# Side-chain swaps in a nanobody against a GIY-YIG domain protein

The starting design is a 116-residue nanobody that lies across two helical stretches of its target, a GIY-YIG domain-containing protein from Amycolatopsis mediterranei. All structures and effects on binding here are a prediction model's educated guesses, not measurements.

Target sequence: MFNSTRDAITELIGSKTGGQSRTVRTDMLDDIRGGVGVYVTESADGRTLYIGSVYRPNNPLGIRAHLREHLGRAENSGWAKITIFPMAGRVAERDVRQVEGIIAIWLVPAQGHAWPRVRRS

Starting nanobody, numbered sequentially rather than by an antibody scheme: QVQLVESGGGLVQPRGSLRLSCAASGFTSNIKFMSWYRQAPGKEREMVSTILIRSGLTNYSDSVKGRFTISRDNAKNTVYLHMNSLKPEDTAVYYCNAFSWDENPWGQGTQVTVSS

Backbone model:
């Protein structure tokens, strides 16, 4: 991930951060903490593959658990690196999903992503 | 409360150009990004472009890439959509949207009509 892209995502999250972003290999998840956040997956050659979010505010290992579950799926076998942006547990789920959608607009993941719906209901 | 007012819509011929403005007022210091959306008759509202307020990072839907440019004047709290090479399929009401963690307001919309 380019540093300017990481800085832009960090700016978007702002004070709702749950800590510093981390990039890890898919086999190095043991130290990942937090229950709420967004993440970006890449192939070994640095192509953006997937944008996702985790909303498990009552599980301090929820991000790690979510990522291990997704890595067990055959369609995700090309994931080589994951950049994780922790978010504070008090952030509303809809706001986490809106951040996910905006990042997908910026990065255009190869596995696709729907444009965010910015409707209030 | 943040309020958004769009302007600059109108009738334009194909391959013409138009500049939309969105003026933000009220408590604007918490806005993280601003976006343009559009809604054509009988269709759902779709995102056109977005700009991050601090970094200035931009992006566009595929349908407008290379033809539309989003920009911001920080001193005026105003975001612009510069539309070039307009096509009849660009006909829609264009809406401004702002995001902060506290609120996500919409403007009233401005009509753009591209007719041959």
């Amino acid at each position: 991930m380019f540093n300017s892209t990481r800085d832009a995502i960090t700016e978007l999250i702002g004070s709702k951060t749950g800590g510093q972003s981390r990039t890890v290999r898919t086999d190095m998840l043991d130290d990942i903490r937090g229950g709420v956040g967004v993440y970006v997956t890449e192939s070994a050659d640095g192509r953006t593959l997937y944008i996702g979010s985790v909303y498990r505010p009552n599980n301090p290992l929820g991000i790690r658990a979510h990522l291990r579950e997704h890595l067990g799926r055959a369609e995700n076998s090309g994931w080589a690196k994951i950049t994780i942006f922790p978010m504070a547990g008090r952030v509303a789920e809809r706001d986490v999903r809106q951040v996910e959608g905006i990042i997908a607009i910026w990065l255009v993941p190869a596995q696709g992503h729907a444009w965010p719906r910015v409707r209030r209901s | 409360q943040v309020q958004l007012v769009e302007s600059g819509g109108g009738l334009v011929q194909p391959r013409g150009s138009l500049r939309l403005s969105c003026a933000a007022s009220g408590f604007t210091s918490n806005i993280k990004f601003m976006s343009w959306y559009r809604q054509a008759p009988g269709k759902e509202r779709e995102m056109v472009s977005t700009i991050l307020i601090r970094s200035g990072l931009t992006n566009y839907s595929d349908s407008v890439k290379g033809r539309f440019t989003i920009s911001r004047d920080n001193a005026k709290n105003t975001v612009y959509l510069h539309m070039n090479s307009l096509k009849p399929e660009d006909t829609a009401v264009y809406y401004c949207n702002a995001f902060s963690w506290d609120e996500n307001p919409w403007g009233q919309g401005t009509q753009v009509t591209v007719s041959s």

In CDR1, Phe33 rests on target Leu12 and Ile102. In CDR2, Leu52 and Leu57 cover target Ala8, Arg54 and Ser55 hydrogen-bond to target Glu11, and Asn59 bonds to the target backbone at Ile105 and Trp106. From CDR3, Phe99 meets target Gln98, and Trp101 lies among target Ile13, Lys16, Met87, Asp95 and Val99. The framework reaches target Ile105, Trp115 and Val118. Each mutant is built on the best design so far and compared with it.

## L52V, N97D and F99G

The binder's Leu52 touches target Ala8 and Trp106, its Phe99 touches target Gln98, and its Asn97 has no steady partner. Looking at these three swaps, the predicted binding verdict is unfavorable, and they are dropped. The mutant cannot be placed reliably on the target. Losing a ring and shortening a leucine plausibly removes too much nonpolar surface, though no single swap can be blamed.

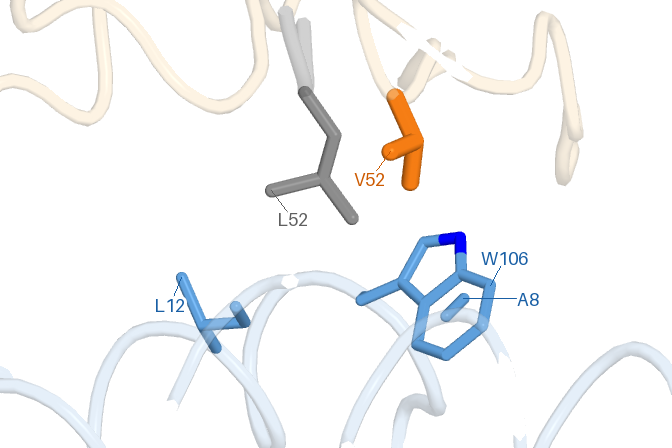
L52V near target Ala8, Leu12 and Trp106, with the old side chain gray, the new one orange and target residues blue. These views use one predicted model apiece and draw its polar contacts as dashes; the text counts only contacts that most of the models share.

## E103D and N104H

In CDR3, Glu103 makes no lasting contact and Asn104 only grazes target Gln98. This mutant is expected to bind about as well as the best design so far, which stays in place. Asp103 is just as unengaged and His104 grazes the same glutamine, so both positions seem peripheral.

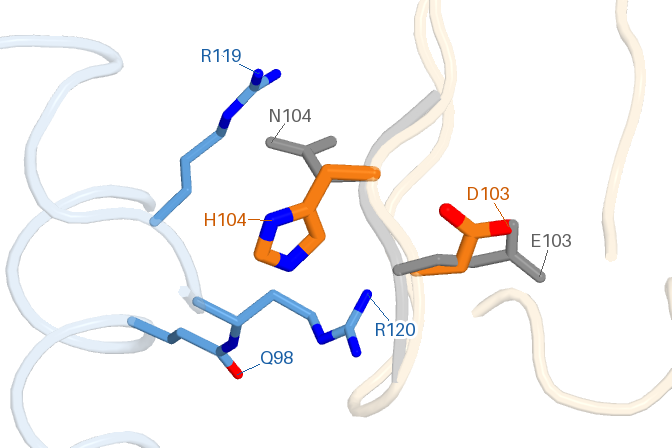
N104H and E103D with target Gln98, Arg119 and Arg120, the old binder laid onto the new pose.

## L52S

This swap puts a small hydroxyl side chain in place of the CDR2 leucine against target Ala8 and Trp106. Next to the best design so far, the mutant is predicted to bind about equally well, and it is not kept. Ser52 hydrogen-bonds to target Glu11, and the binder shifts, gaining contacts with target Thr5 and Leu12 while its framework leaves target Val118. The gains apparently offset the lost packing.

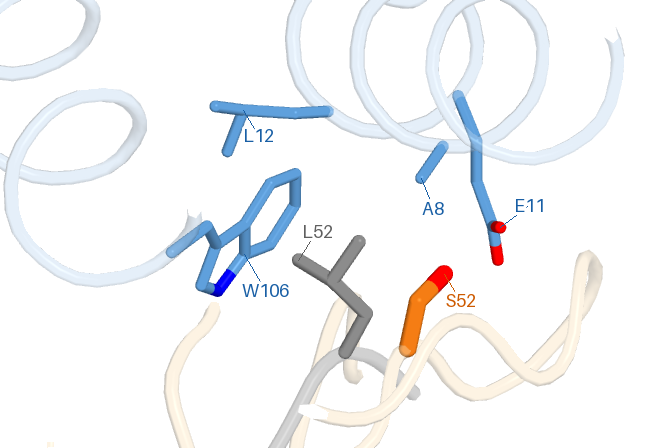
L52S among target Ala8, Glu11, Leu12 and Trp106.

## S55H and W101Q

The binder's Ser55 holds target Glu11 through both backbone and side chain, while its Trp101 spans the patch around target Ile13 and Val99. Following these swaps, the target is expected to be bound less well, so both are discarded. No trustworthy pose emerges. A polar anchor and a broad aromatic contact change together, and either loss could be responsible.

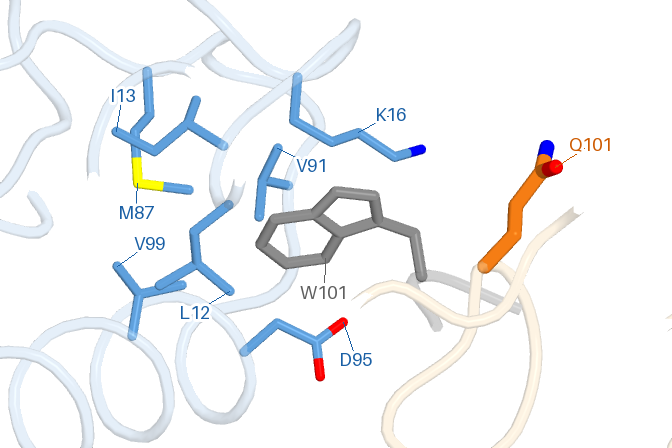
W101Q with target Leu12, Ile13, Lys16, Met87, Val91, Asp95 and Val99, the mutant laid onto the earlier design's pose.

## E103M

Methionine replaces a CDR3 glutamate that has no steady hold on the target. The computed verdict is neutral, and Glu103 stays. Met103 finds no partner either, and a framework contact with target Val118 lapses at no evident cost. Nonpolar surface probably helps little with nothing to bury it against.

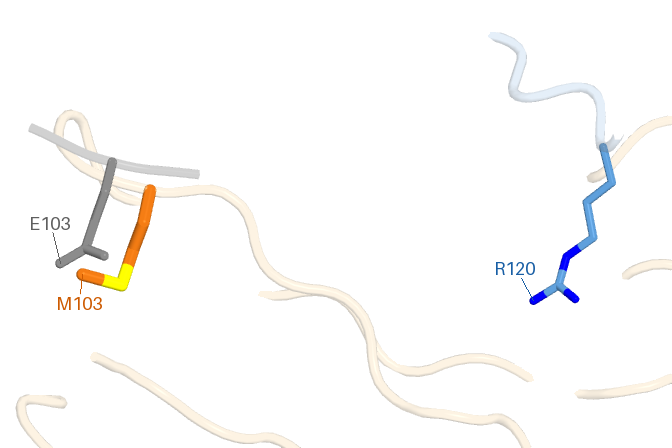
E103M near target Arg120.

## L52S, S55T and N104S

In the binder, Leu52 covers target Ala8 and Trp106, Ser55 bonds to target Glu11, and Asn104 brushes target Gln98. This mutant is predicted to bind less avidly than the best design so far and is set aside. Its placement is uncertain. Since L52S alone is tolerated and position 104 looks peripheral, suspicion falls on S55T or on the combination.

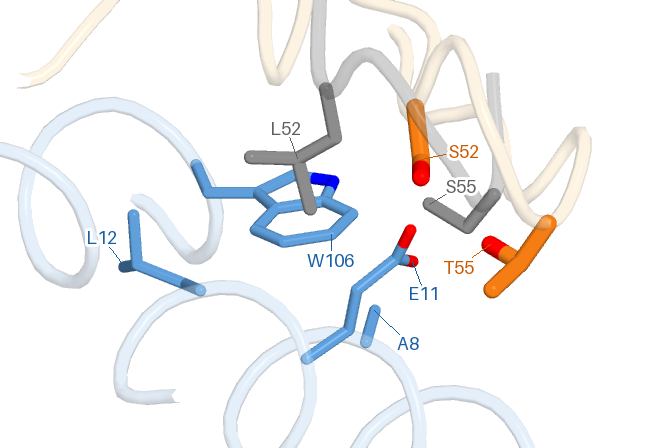
L52S and S55T with target Ala8, Glu11, Leu12 and Trp106.

## F99W

A larger ring replaces the CDR3 phenylalanine that touches target Gln98. Next to the best design so far, the mutant is predicted to bind far better, and F99W is carried forward. Trp99 keeps that contact and also reaches target Leu12 and Ile102. The indole seems to bridge the two helical stretches, burying nonpolar surface that the smaller ring cannot reach. The binder's Leu52 also settles against target Glu11, while its Tyr37 leaves target Val118.

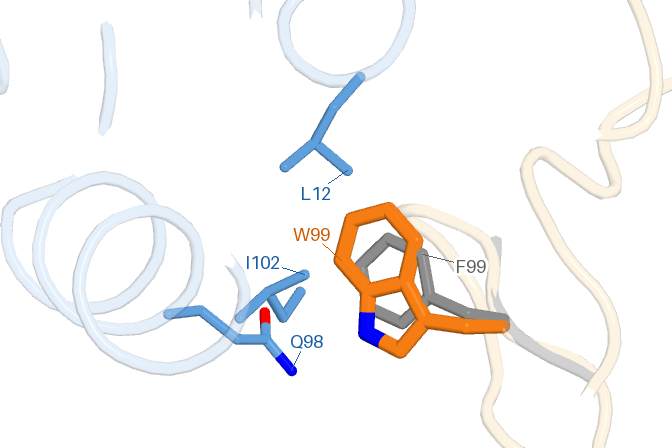
F99W against target Leu12, Gln98 and Ile102, the old binder laid onto the new pose.

## S55Q and L57V

In CDR2, Ser55 bonds to target Glu11, and Leu57 now lies over target Ser4 and Ala8. Following these swaps, modelled binding is weaker, and neither is retained. Gln55 still bonds to the glutamate, but its backbone no longer does, and Val57 only skims target Ser4. The binder shifts, loosening its Phe33 and Leu52 contacts. A new salt bridge from its Arg54 to target Glu11 apparently cannot compensate.

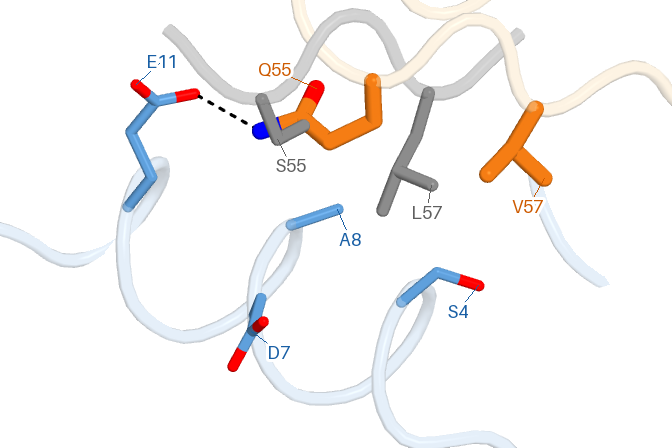
S55Q and L57V beside target Ser4, Asp7, Ala8 and Glu11.

## T58E

This swap adds a negative charge at CDR2's Thr58, which has no steady target contact. The predicted verdict is unfavorable, so the threonine stays. Glu58 makes no steady contact either, but the pose shifts, separating the binder's Leu52 from target Glu11 and its Leu57 from target Ala8. The effect looks indirect, and the contacts do not reveal its cause.

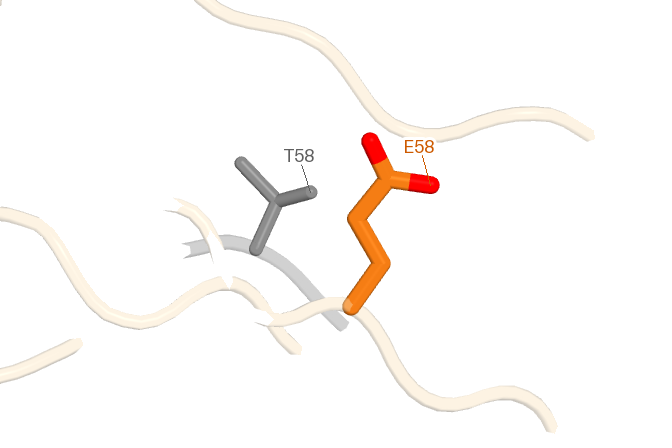
T58E, with no target residue close enough to be drawn.

## S35K and L52R

Long, positive side chains replace the binder's Ser35, which has no steady partner, and its Leu52, which sits against target Ala8 and Glu11. This mutant is expected to bind far less avidly than the best design so far and is abandoned. No dependable pose is found. Despite the nearby glutamate, arginine may be too bulky here, though Lys35 could equally be the problem.

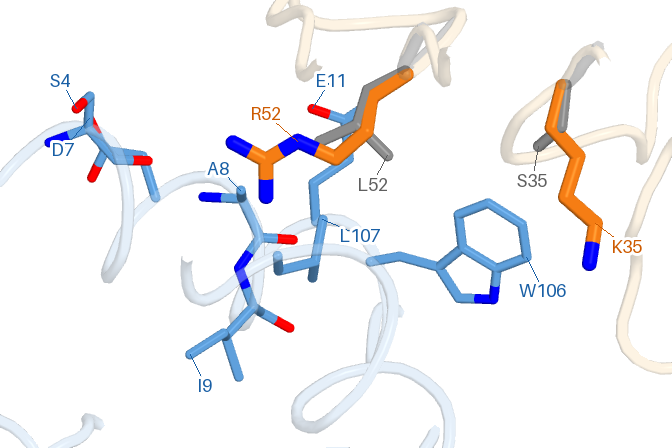
L52R and S35K with target Ser4, Asp7, Ala8, Ile9, Glu11, Trp106 and Leu107, the mutant laid onto the earlier design's pose.

## S55T

Threonine keeps the hydroxyl of the CDR2 serine that bonds to target Glu11 and adds a methyl group. Next to the best design so far, the mutant is predicted to bind worse, and Ser55 remains. Thr55 merely grazes target Ala8, and the backbone bonds from binder positions 54 and 55 to target Glu11 disappear, although Arg54 gains a salt bridge to it. Branching so near the backbone probably disturbs the turn that cradles the carboxylate.

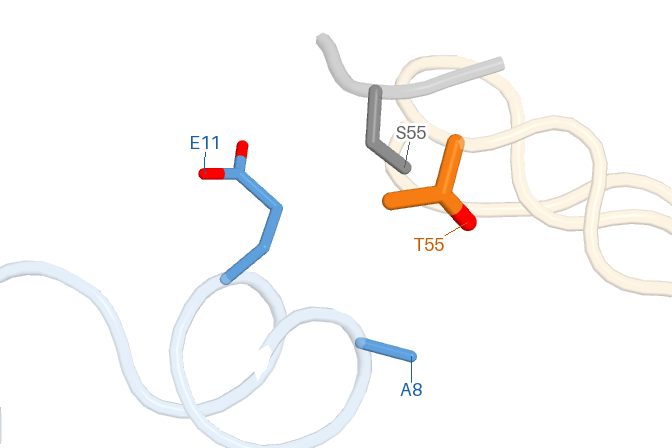
S55T beside target Ala8 and Glu11.

## F33V

Valine replaces the CDR1 ring that now lies against target Leu12, Ile102 and Trp106. Following F33V, the target is expected to be bound less well, and the swap is dropped. Val33 makes only glancing contact with the leucine and isoleucine, so it seems too short to fill this hydrophobic patch.

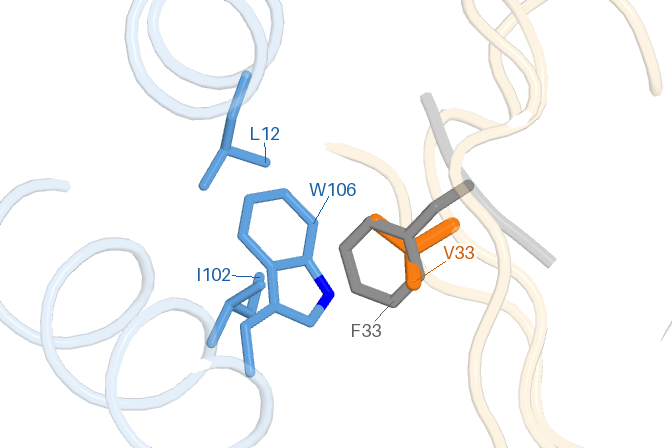
F33V facing target Leu12, Ile102 and Trp106.

## F33Y

Here the same ring, against target Leu12, Ile102 and Trp106, gains a hydroxyl. The computed verdict is neutral, and Phe33 is retained. Tyr33 still covers the leucine and isoleucine, and the binder's Trp101 picks up target Ile13. The ring appears to be what matters, as the hydroxyl finds no hydrogen-bond partner on the target.

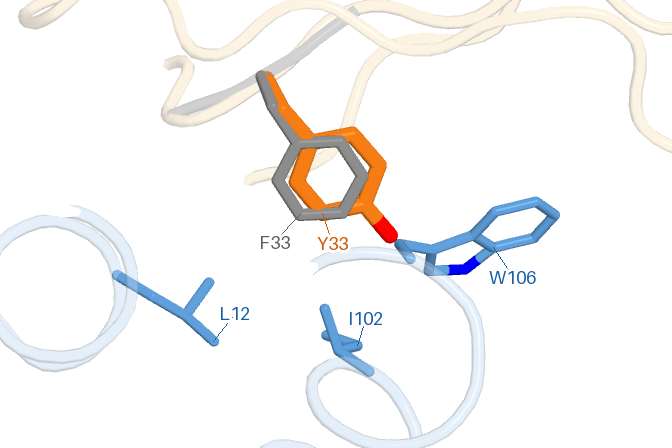
F33Y facing target Leu12, Ile102 and Trp106.

## R54Q and L57V

The binder's Arg54 leans on target Glu11 and bonds to it through the backbone, while Leu57 covers target Ser4 and Ala8. This mutant is expected to bind less avidly than the best design so far and goes no further. Gln54 keeps the backbone bond but not the packing, Val57 hardly reaches its partners, and the binder's Asn59 loses its bond to the backbone of target Trp106. Lost reach or lost positive charge could explain the result.

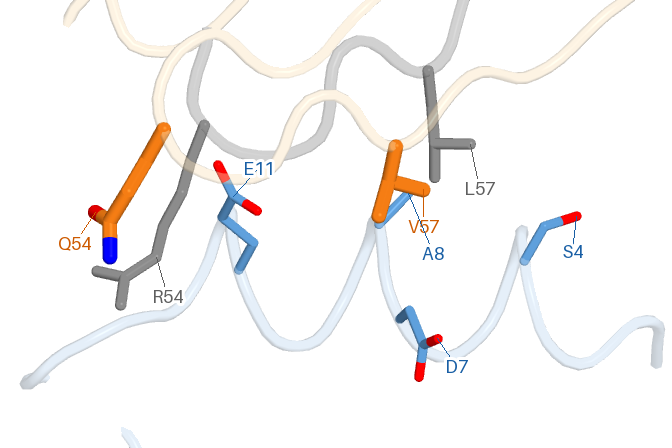
L57V and R54Q with target Ser4, Asp7, Ala8 and Glu11.

## R54K and W101F

In the binder, Arg54 sits against target Glu11, and Trp101 now touches target Lys16, Asp95 and Val99. Next to the best design so far, this mutant is predicted to bind better, and both swaps join F99W. Lys54 and Phe101 keep their predecessors' contacts, while the pose shifts and the binder's Thr50 leaves target Trp106. Both swaps preserve the chemistry, but the contacts explain neither the gain nor which swap supplies it.

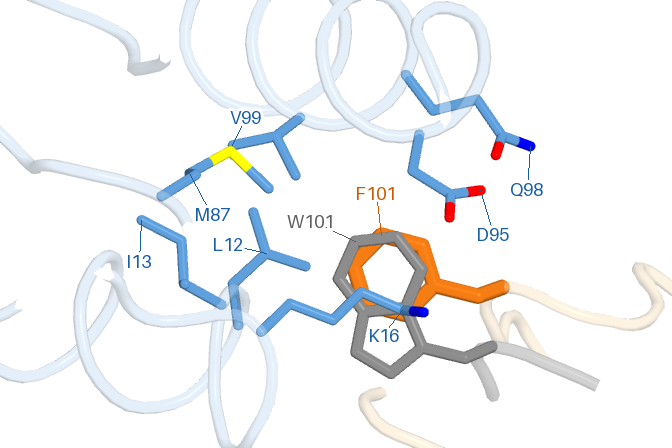
W101F with target Leu12, Ile13, Lys16, Met87, Asp95, Gln98 and Val99.

## S55V

Valine is branched like threonine but lacks the hydroxyl that the binder's Ser55 offers target Glu11. Following S55V, modelled binding is far weaker, and the serine stays. Val55 only brushes target Ala8, and binder positions 54 and 55 lose their bonds to the glutamate. As the pose shifts, the binder's Lys32 reaches target Glu11 and Leu12, but its Phe33 leaves that leucine. The carboxylate seems to need a small, unbranched hydrogen-bond donor here.

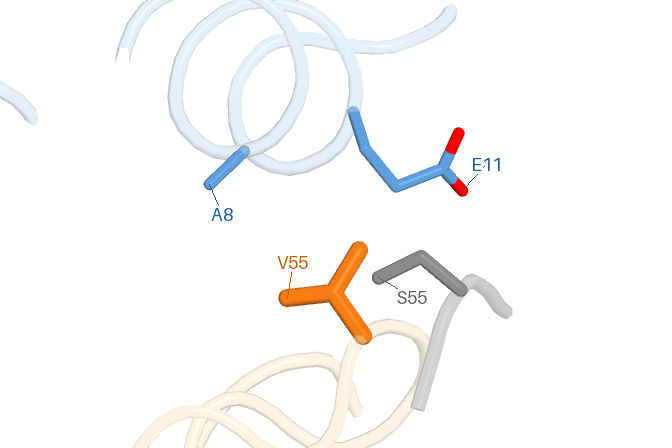
S55V beside target Ala8 and Glu11.

## F33L, L52P and S55E

The binder's Phe33 covers target Leu12, Ile102 and Trp106, its Leu52 meets target Ala8, Glu11 and Trp106, and its Ser55 bonds to that glutamate. The predicted verdict is strongly unfavorable, and all three swaps are discarded. In a different pose, Leu33 keeps only target Ile102, Pro52 skims target Trp106, and Glu55 lies near target Asp7. Lost packing and repulsion between like charges probably both contribute.

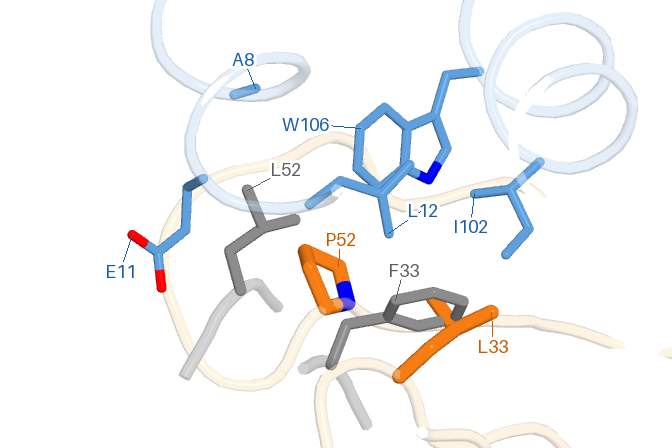
F33L and L52P with target Ala8, Glu11, Leu12, Ile102 and Trp106.

## K32I and F33V

In CDR1, Lys32 lightly touches target Glu11, Leu12 and Gly14, beside Phe33 on its hydrophobic patch. This mutant is predicted to bind far less avidly than the best design so far and is not kept. Ile32 takes over target Leu12 and Ile102, while Val33 moves to target Ile105 and Trp106. The binder seems to slide, costing its Leu52 and Lys54 their hold on target Glu11. F33V is already unfavorable alone, so the isoleucine's share is unclear.

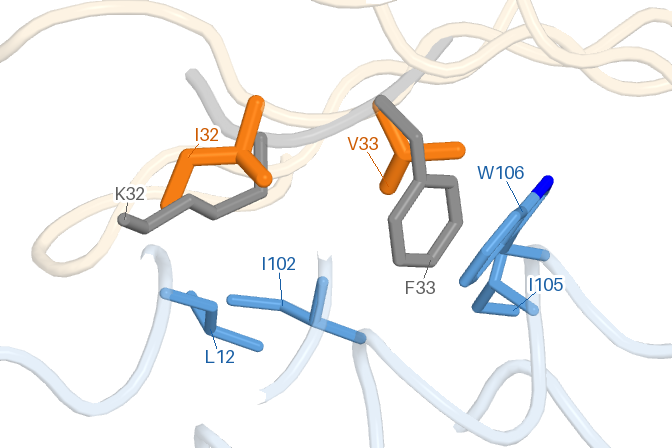
F33V and K32I with target Leu12, Ile102, Ile105 and Trp106, the old binder laid onto the new pose.

## I31L, K32V and T58E

The binder's Ile31 and Thr58 have no steady contacts, and its Lys32 skims target Glu11, Leu12 and Gly14. Next to the best design so far, this mutant is predicted to bind better, and all three swaps are kept. Val32 rests on target Leu12, Leu31 stays unengaged, and Glu58 grazes target Trp115 and Pro116. The pose shifts, bringing the binder's Leu57 to target Asp7 and its Phe101 to target Ile13. Valine may extend the hydrophobic patch, but it is not tested alone. T58E by itself is unfavorable on an earlier design, so its effect either depends on context or is outweighed here.

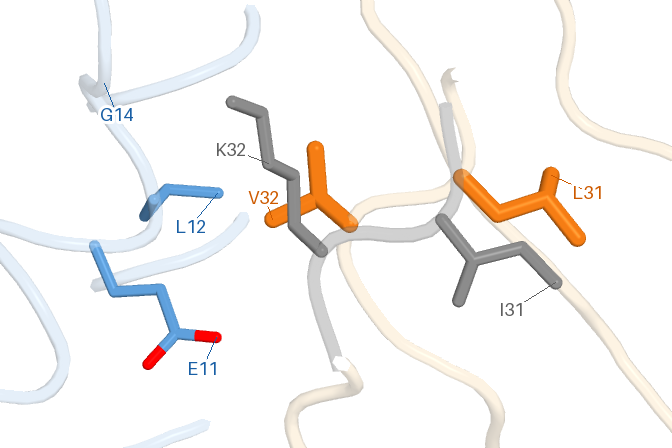
K32V and I31L near target Glu11, Leu12 and Gly14.

## The resulting design

The best design overall carries I31L, K32V, R54K, T58E, F99W and W101F. It has a confidently modelled interface and is predicted to bind far better than the starting nanobody.

Final sequence: QVQLVESGGGLVQPRGSLRLSCAASGFTSNLVFMSWYRQAPGKEREMVSTILIKSGLENYSDSVKGRFTISRDNAKNTVYLHMNSLKPEDTAVYYCNAWSFDENPWGQGTQVTVSS

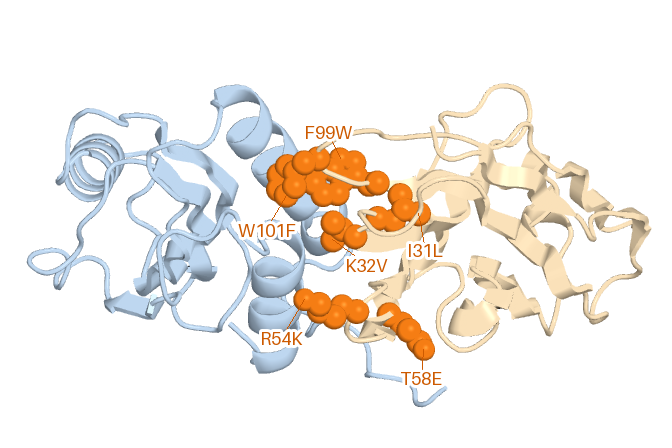
The whole final complex, with the target pale blue, the binder pale orange and side chains that differ from the start as orange spheres.

## What this target wants from a binder

The predictions favor aromatic cover over target Leu12 and Ile102. That means tryptophan at binder position 99, the clearest single gain, and phenylalanine or tyrosine at 33, with Val32 a plausible supplement. An aromatic ring at binder position 101 suits the neighboring patch at target Ile13, Lys16, Asp95 and Val99.

They also favor a CDR2 turn that holds target Glu11 through backbone hydrogen bonds, with serine at 55 and lysine or arginine at 54. Leucines at binder positions 52 and 57 cover target Ala8, although serine is tolerated at 52 in the starting design, and the binder's Asn59 bonds to the backbone of target Trp106. Binder positions 103 and 104 appear to offer little.

The predictions argue against shrinking the binder's rings to non-aromatic side chains, branching its residue 55, or bringing negative charge close to target Asp7 and Glu11. They also discourage giving up the hydrogen bonds from that CDR2 turn, even for a new salt bridge.